Engineer: The target is a putative DNA-binding protein of the MmcQ/YjbR family, from Lactobacillaceae, possibly just one domain. The site spans strands and loops bearing hydrophobic, polar and charged side chains.

Target sequence: MHRQELIDLVKLTTHSFEDYPFNTAHRQDKIIWTVMRRVTNQKIIALIFEKNDALMIDLKLTPDHGEIMRQRQGVYPGYHMNKTHWNNIIVNDTDLSKTELINMIKESDRLTS

Starting nanobody: QVQLQESGGGLVQAGDSLRLSCTTSGSIFKDSSMGWFRQAPGEEREFGASIDFDGDTNYADSVKGRFTISRDNAKNTVYLQMNSLKAEDTAVYYCAAGFLFAGRDLARYDYWGQGTQVTVSS

Co-folded model of the target and the binder:
Amino acid sequence: MHRQELIDLVKLTTHSFEDYPFNTAHRQDKIIWTVMRRVTNQKIIALIFEKNDALMIDLKLTPDHGEIMRQRQGVYPGYHMNKTHWNNIIVNDTDLSKTELINMIKESDRLTS
Amino acid sequence: QVQLQESGGGLVQAGDSLRLSCTTSGSIFKDSSMGWFRQAPGEEREFGASIDFDGDTNYADSVKGRFTISRDNAKNTVYLQMNSLKAEDTAVYYCAAGFLFAGRDLARYDYWGQGTQVTVSS
């Protein structure tokens, strides 16, 4: 799955748009952050970025659900997000099904509403 | 281009309350953690309180129950309500902003204000 396909999957799954608020020269990490925002209230549903040539998405889950999902391959505590609620998925190095990923995107949309 | 401006510092007596404000210029406020750090003379800068972009708060043990951090995204402003002030709270208070979640980790705050002096007499 390429970066644009993941962005489109989030848009198809939620009523969201992409935003690029963090691309200032002040930050050292050189990562291009795509912030997926809900159209109606502009809250962050997901972060999409590439780090060390790996495509990643951060999604909000309940703490209990996140703990379970972090037992799966390629699912880690959130990167630059609250680690209790946010989870980092290495999209092309996970054993998650596409259906499981879609359900996690829907949960993040619900929890950030 | 991002600037943080603290206000509301001053001289008060022990037991008094004081409210600090910090206004952020630029577009990053709603996506930032905001923090208040403090530095007494001869000491290192220490964590006081933080509020992340989605509203989760964190407090140093020394201020928990007395200080309340809050944010107003419409005004790009973070507040620190300081109640039951003690002489030990005397310090320069710094507002800081970090990318998304920064919590109590000073190294995650990229933007800093100039500070405002709070002096608590006994």
């Amino acid at each position: 799955m390429h970066r644009q396909e993941l962005i489109d999957l989030v848009k198809l799954t939620t009523h969201s748009f992409e935003d690029y608020p963090f691309n200032t020269a002040h930050r050292q990490d050189k990562i291009i952050w795509t912030v997926m925002r809900r159209v109606t209230n502009q809250k962050i549903i997901a972060l999409i970025f590439e780090k060390n040539d790996a495509l990643m998405i951060d999604l909000k889950l309940t703490p209990d659900h996140g703990e379970i999902m972090r037992q799966r391959q390629g699912v880690y505590p959130g990167y630059h997000m609250n680690k209790t609620h946010w989870n980092n998925i290495i999209v092309n190095d996970t054993d998650l099904s596409k259906t499981e990923l879609i359900n996690m995107i829907k949960e993040s949309d619900r929890l950030t509403s | 281009q991002v600037q943080l401006q603290e206000s509301g510092g001053g001289l008060v007596q022990a037991g008094d309350s004081l409210r600090l404000s910090c206004t952020t210029s630029g577009s990053i406020f709603k996506d930032s953690s905001m923090g208040w750090f403090r530095q007494a003379p001869g000491e290192e800068r220490e964590f006081g309180a933080s509020i992340d972009f989605d509203g989760d708060t964190n407090y140093a043990d020394s201020v928990k129950g007395r200080f309340t951090i809050s944010r107003d995204n419409a005004k790009n402003t973070v507040y620190l309500q300081m109640n039951s002030l003690k002489a030990e709270d005397t310090a320069v208070y710094y507002c800081a902003a970090g990318f998304l979640f920064a919590g109590r980790d000073l190294a995650r705050y990229d933007y800093w204000g100039q500070g405002t002096q709070v002096t608590v007499s006994s």

Analyst: Every structure and outcome here is a prediction from modeled complexes, with nothing measured. Numbering is sequential along each chain and follows no antibody scheme. Each mutant alters the baseline, the best binder so far.

Engineer: In CDR2, D54 forms a salt bridge with target K60. Does D to Y at position 54 gain or lose predicted affinity?

Analyst: Neither, so the baseline stays. Tyrosine gives up the bridge and only grazes target I44, M81 and W86, suggesting that this charge pair is dispensable.

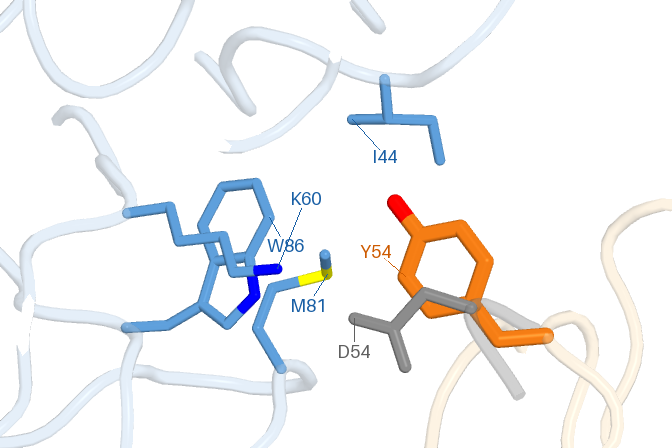
D to Y at position 54, with the old side chain gray, the new one orange, and target I44, K60, M81 and W86 blue. Only one of the repeated predictions is pictured each time, with dashes for its possible hydrogen bonds; the discussion ignores those that don't recur across predictions.

Engineer: In CDR3, F101 rests against target M81 and N82 and shares a backbone hydrogen bond with H80. Does F to I at position 101 improve modeled binding?

Analyst: No, it is on a par. Isoleucine keeps those contacts and also leans on target H80, so the ring seems unnecessary.

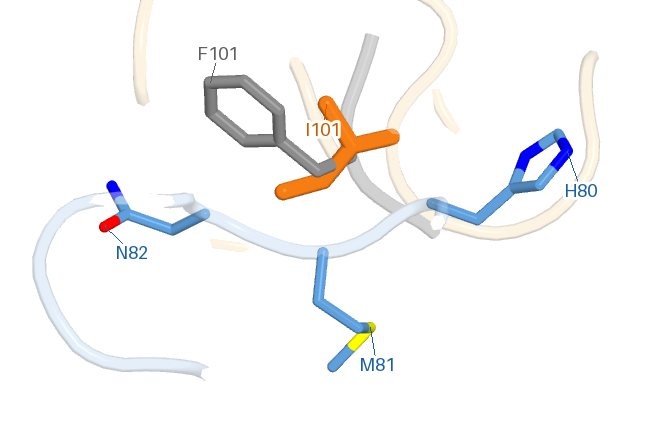
F to I at position 101, with target H80, M81 and N82.

Engineer: In CDR1, I28 just brushes target P21. Is I to P at position 28 a predicted help, a hindrance or neither?

Analyst: Neither, really. Proline settles against target P21 and F22, but the added contact brings no evident benefit.

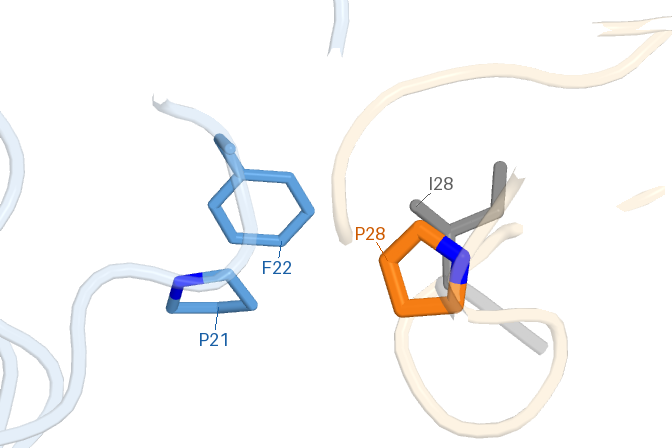
I to P at position 28, beside target P21 and F22.

Engineer: G55 in CDR2 has no lasting contact with the target. With G to D at position 55, is expected binding up, down or flat?

Analyst: Flat. Aspartate finds no partner either, which probably explains the indifference.

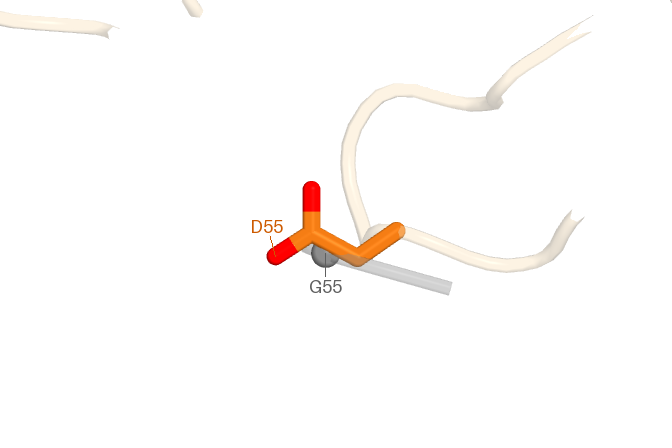
G to D at position 55, with no target residue near enough to show.

Engineer: L100 in CDR3 lies against target F22, L47 and M81. Is L to V at position 100 predicted to be an improvement?

Analyst: No, roughly equal. Valine retains target F22 and L47 but loses M81. Binder F101 trades target M81 and N82 for L47, and binder D56 loses its hydrogen bond. A smaller hydrophobic group apparently suffices to hold level.

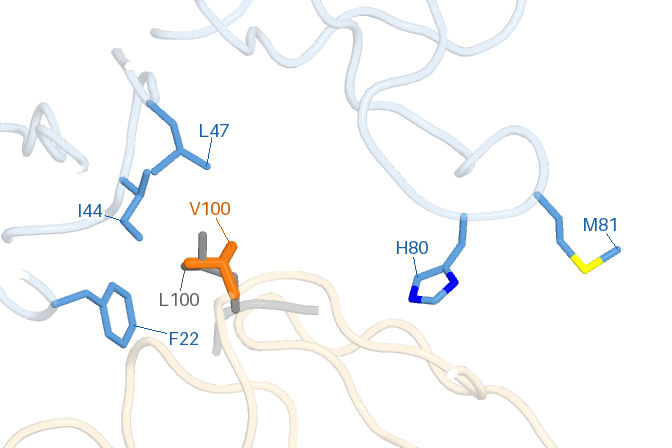
L to V at position 100, with target F22, L47 and M81.

Engineer: D31 in CDR1 touches target F22 and forms a salt bridge with R37. Does D to E at position 31 gain or lose affinity?

Analyst: It loses predicted affinity. The mutant cannot be placed reliably, so its contacts are unknown. The charge is unchanged, so perhaps the extra length fits poorly.

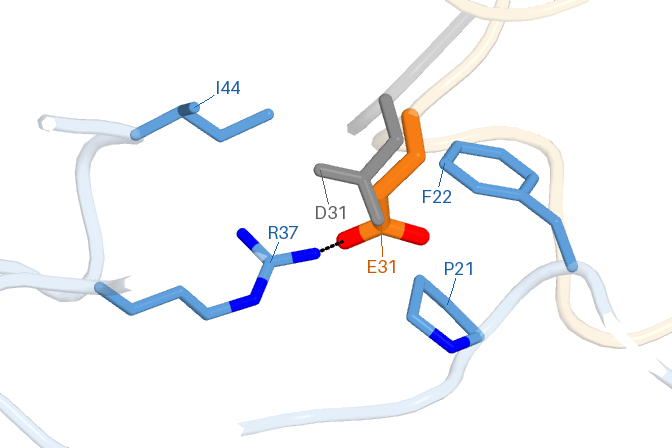
D to E at position 31, near target F22 and R37.

Engineer: Back to D54, the partner of target K60. Does D to F at position 54 improve binding?

Analyst: No, predicted binding declines sharply, and no dependable pose emerges. Losing the bridge is unlikely to be the whole reason, since tyrosine is tolerated. Its hydroxyl may preserve some necessary polarity, but that is a guess.

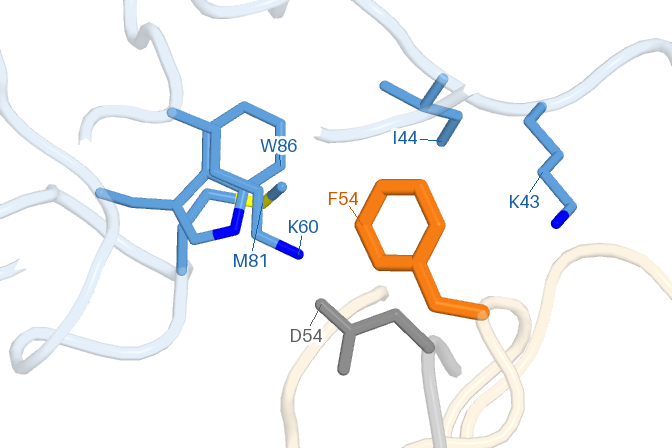
D to F at position 54, with target I44, K60, M81 and W86.

Engineer: D56 in CDR2 hydrogen-bonds to target N82. What is the verdict on D to Y at position 56?

Analyst: Neither help nor hindrance in the predictions. Tyrosine makes no stable contact, and binder F99 parts from target R27. The hydrogen bond looks expendable.

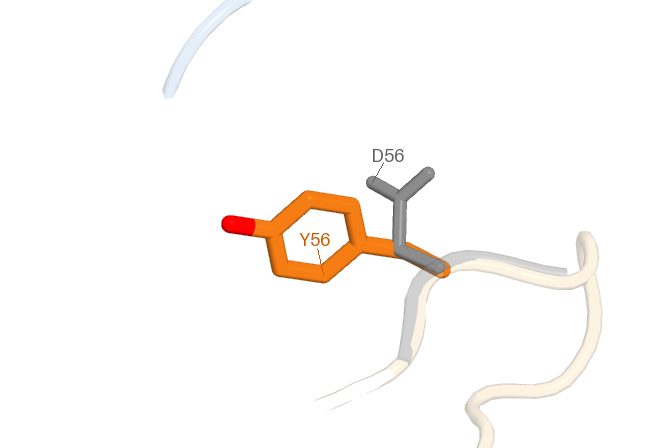
D to Y at position 56, with the old binder overlaid on the new pose and no target residue near enough to show.

Engineer: D31 still meets target F22 and R37. With D to N at position 31, is computed binding up, down or flat?

Analyst: Down, with no trustworthy pose to inspect. Asparagine is similar in size but neutral, which suggests that the charge facing target R37 matters.

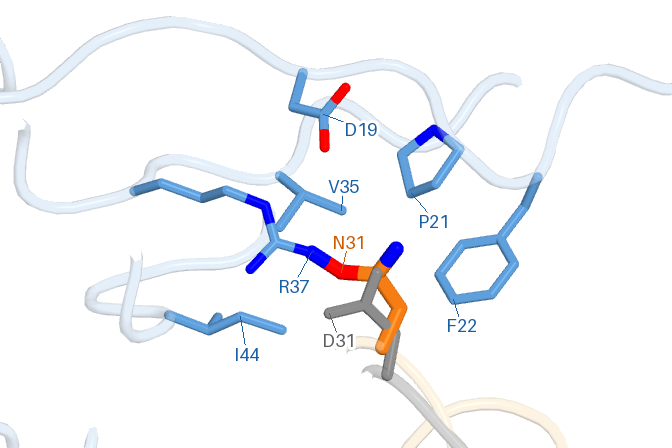
D to N at position 31, with target D19, P21, F22 and R37.

Engineer: Y111 in CDR3 skims target T24. Is Y to Q at position 111 a predicted improvement?

Analyst: No, about equal, so the starting design remains the baseline. Glutamine has no consistent partner, and there is probably little here to lose.

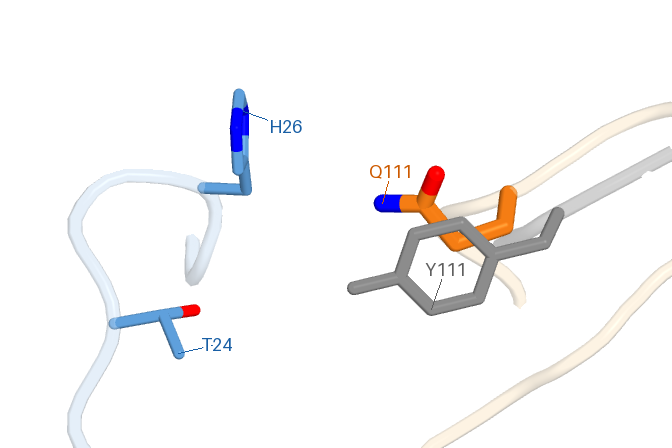
Y to Q at position 111, near target T24 and H26.

Engineer: F99 in CDR3 sits against target F22, R27, W33 and H80. Does F to K at position 99 gain or lose affinity?

Analyst: It gains predicted affinity and becomes the baseline. Lysine still touches target F22 and forms a salt bridge with D29. The pose shifts: binder L100 reaches target W33, binder F101 exchanges target M81 and N82 for L47 and Y79, and binder D56 releases target N82. Lysine plausibly suits this spot by offering a hydrocarbon stem to the ring and a positive tip to the acid.

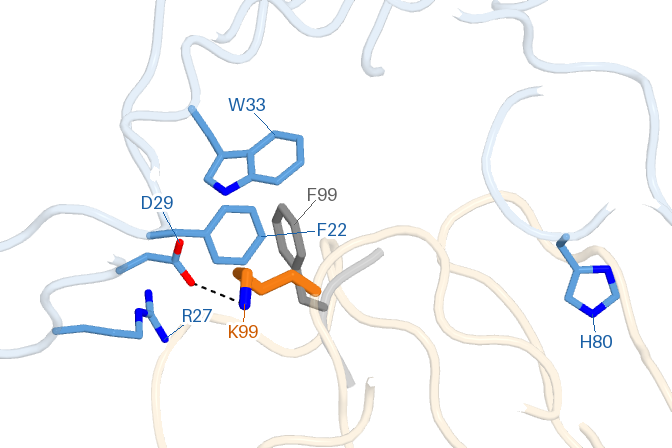
F to K at position 99, with target F22, R27, D29, W33 and H80.

Engineer: Binder F101 now contacts target L47, Y79 and W86. Does F to S at position 101 improve binding?

Analyst: Yes, modeled binding improves, and the substitution is kept. The pose shifts again. Serine restores the backbone hydrogen bond with target H80, touches M81 and hydrogen-bonds to the backbone of N82. Binder D56 regains target N82, while binder D54 loses target K60 and W86. A small polar residue may let CDR3 settle against this target loop.

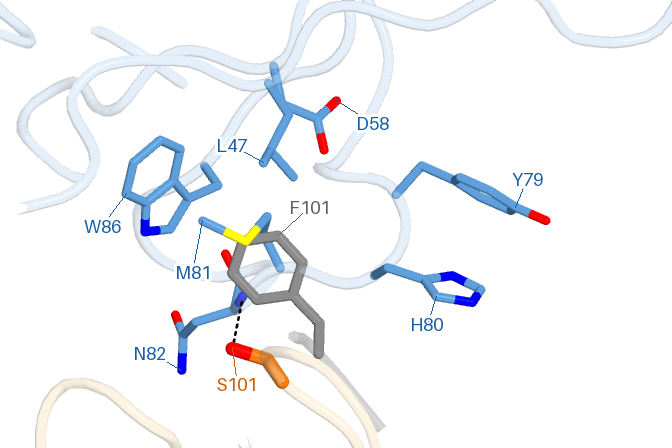
F to S at position 101, with target L47, Y79, H80, M81, N82 and W86.

Engineer: On this baseline, D31 retains target F22 and R37. Is D to N at position 31 a help, a hindrance or neither?

Analyst: A large predicted hindrance. Asparagine lies against target P21 and F22, but offers R37 only a hydrogen bond. Binder K99 also loses target H80. Losing the salt bridge is the likeliest cause, consistent with the earlier asparagine mutant.

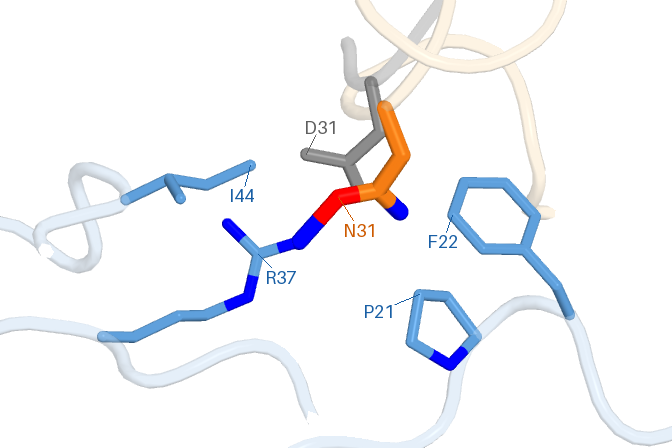
D to N at position 31, with target P21, F22, R37 and I44.

Engineer: Binder Y111 now lacks any regular target contact. For Y to L at position 111, is expected binding up, down or flat?

Analyst: Flat, so tyrosine stays. Leucine grazes target R27, and binder D110 forms a salt bridge with that arginine. Evidently a new charge pair does not always pay.

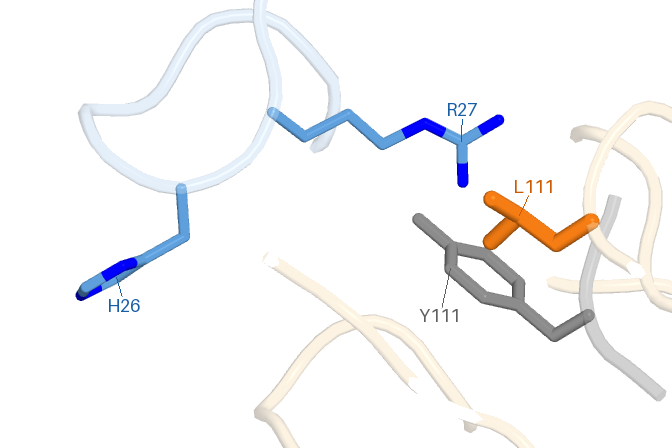
Y to L at position 111, beside target H26 and R27.

Engineer: Binder L100 now nestles among target F22, W33, L47, H80 and M81. Is L to Q at position 100 predicted to be an improvement?

Analyst: No, a big step backward. The pose is too uncertain to give contacts, but a polar amide would probably shed water at a cost in such a hydrophobic pocket.

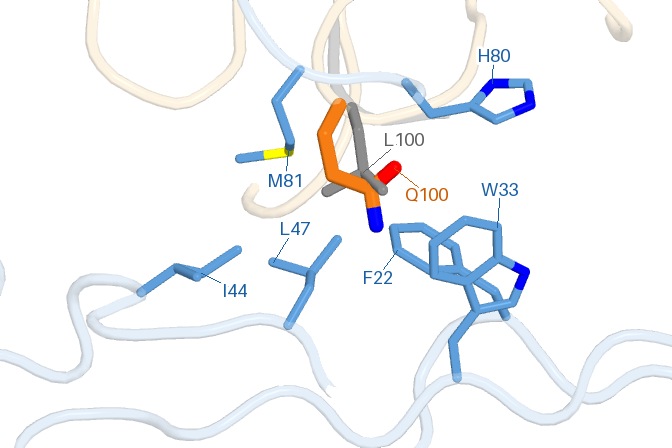
L to Q at position 100, with target F22, W33, L47, H80 and M81.

Engineer: With leucine still in that pocket, does L to F at position 100 gain or lose affinity?

Analyst: It gains predicted affinity and is carried forward. Phenylalanine keeps leucine's partners and also reaches target V35 and I44. In CDR1, I28 picks up target F22, and D31 picks up target P21 while nearing the like-charged target D19. The larger ring likely fills the pocket more completely.

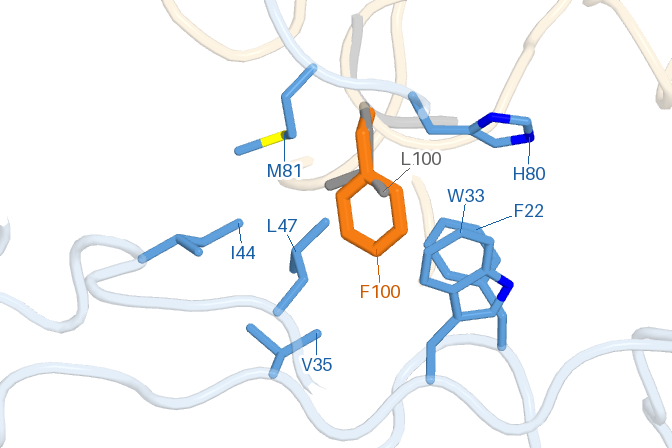
L to F at position 100, with target F22, W33, V35, I44 and L47.

Engineer: Which design is best overall?

Analyst: The one combining F to K at position 99, L to F at position 100 and F to S at position 101. It is predicted to bind far better than the start, with a confidently modeled interface.

Final sequence: QVQLQESGGGLVQAGDSLRLSCTTSGSIFKDSSMGWFRQAPGEEREFGASIDFDGDTNYADSVKGRFTISRDNAKNTVYLQMNSLKAEDTAVYYCAAGKFSAGRDLARYDYWGQGTQVTVSS

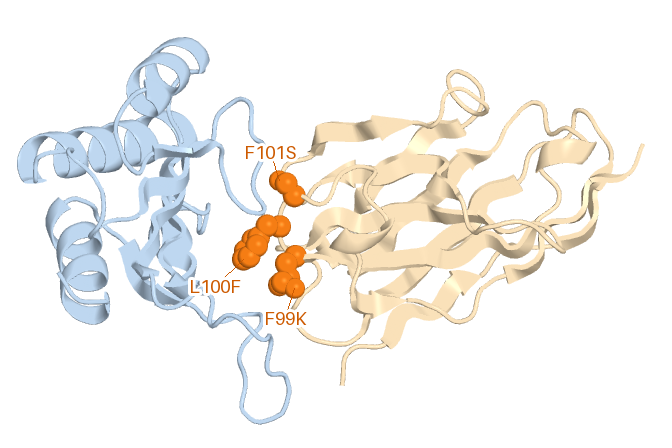
The whole final complex, with the target pale blue, the binder pale orange and the side chains that differ from the start as orange spheres.

Engineer: What does this target want from a binder?

Analyst: The predictions favor an interface carried by binder positions 99 to 101 and 31. They favor lysine at 99 to pair with target D29, and a large hydrophobic ring at 100 to fill the pocket around target F22, W33 and L47. At 101 they favor small, polar serine against the target loop from H80 to N82, though that is seen only with K99 present. At 31 they favor aspartate facing target R37, apparently for both its charge and its length.

The substitutions at binder positions 28, 55, 56 and 111 make little predicted difference. The ones to avoid are glutamine at 100, asparagine or glutamate at 31, and phenylalanine at 54.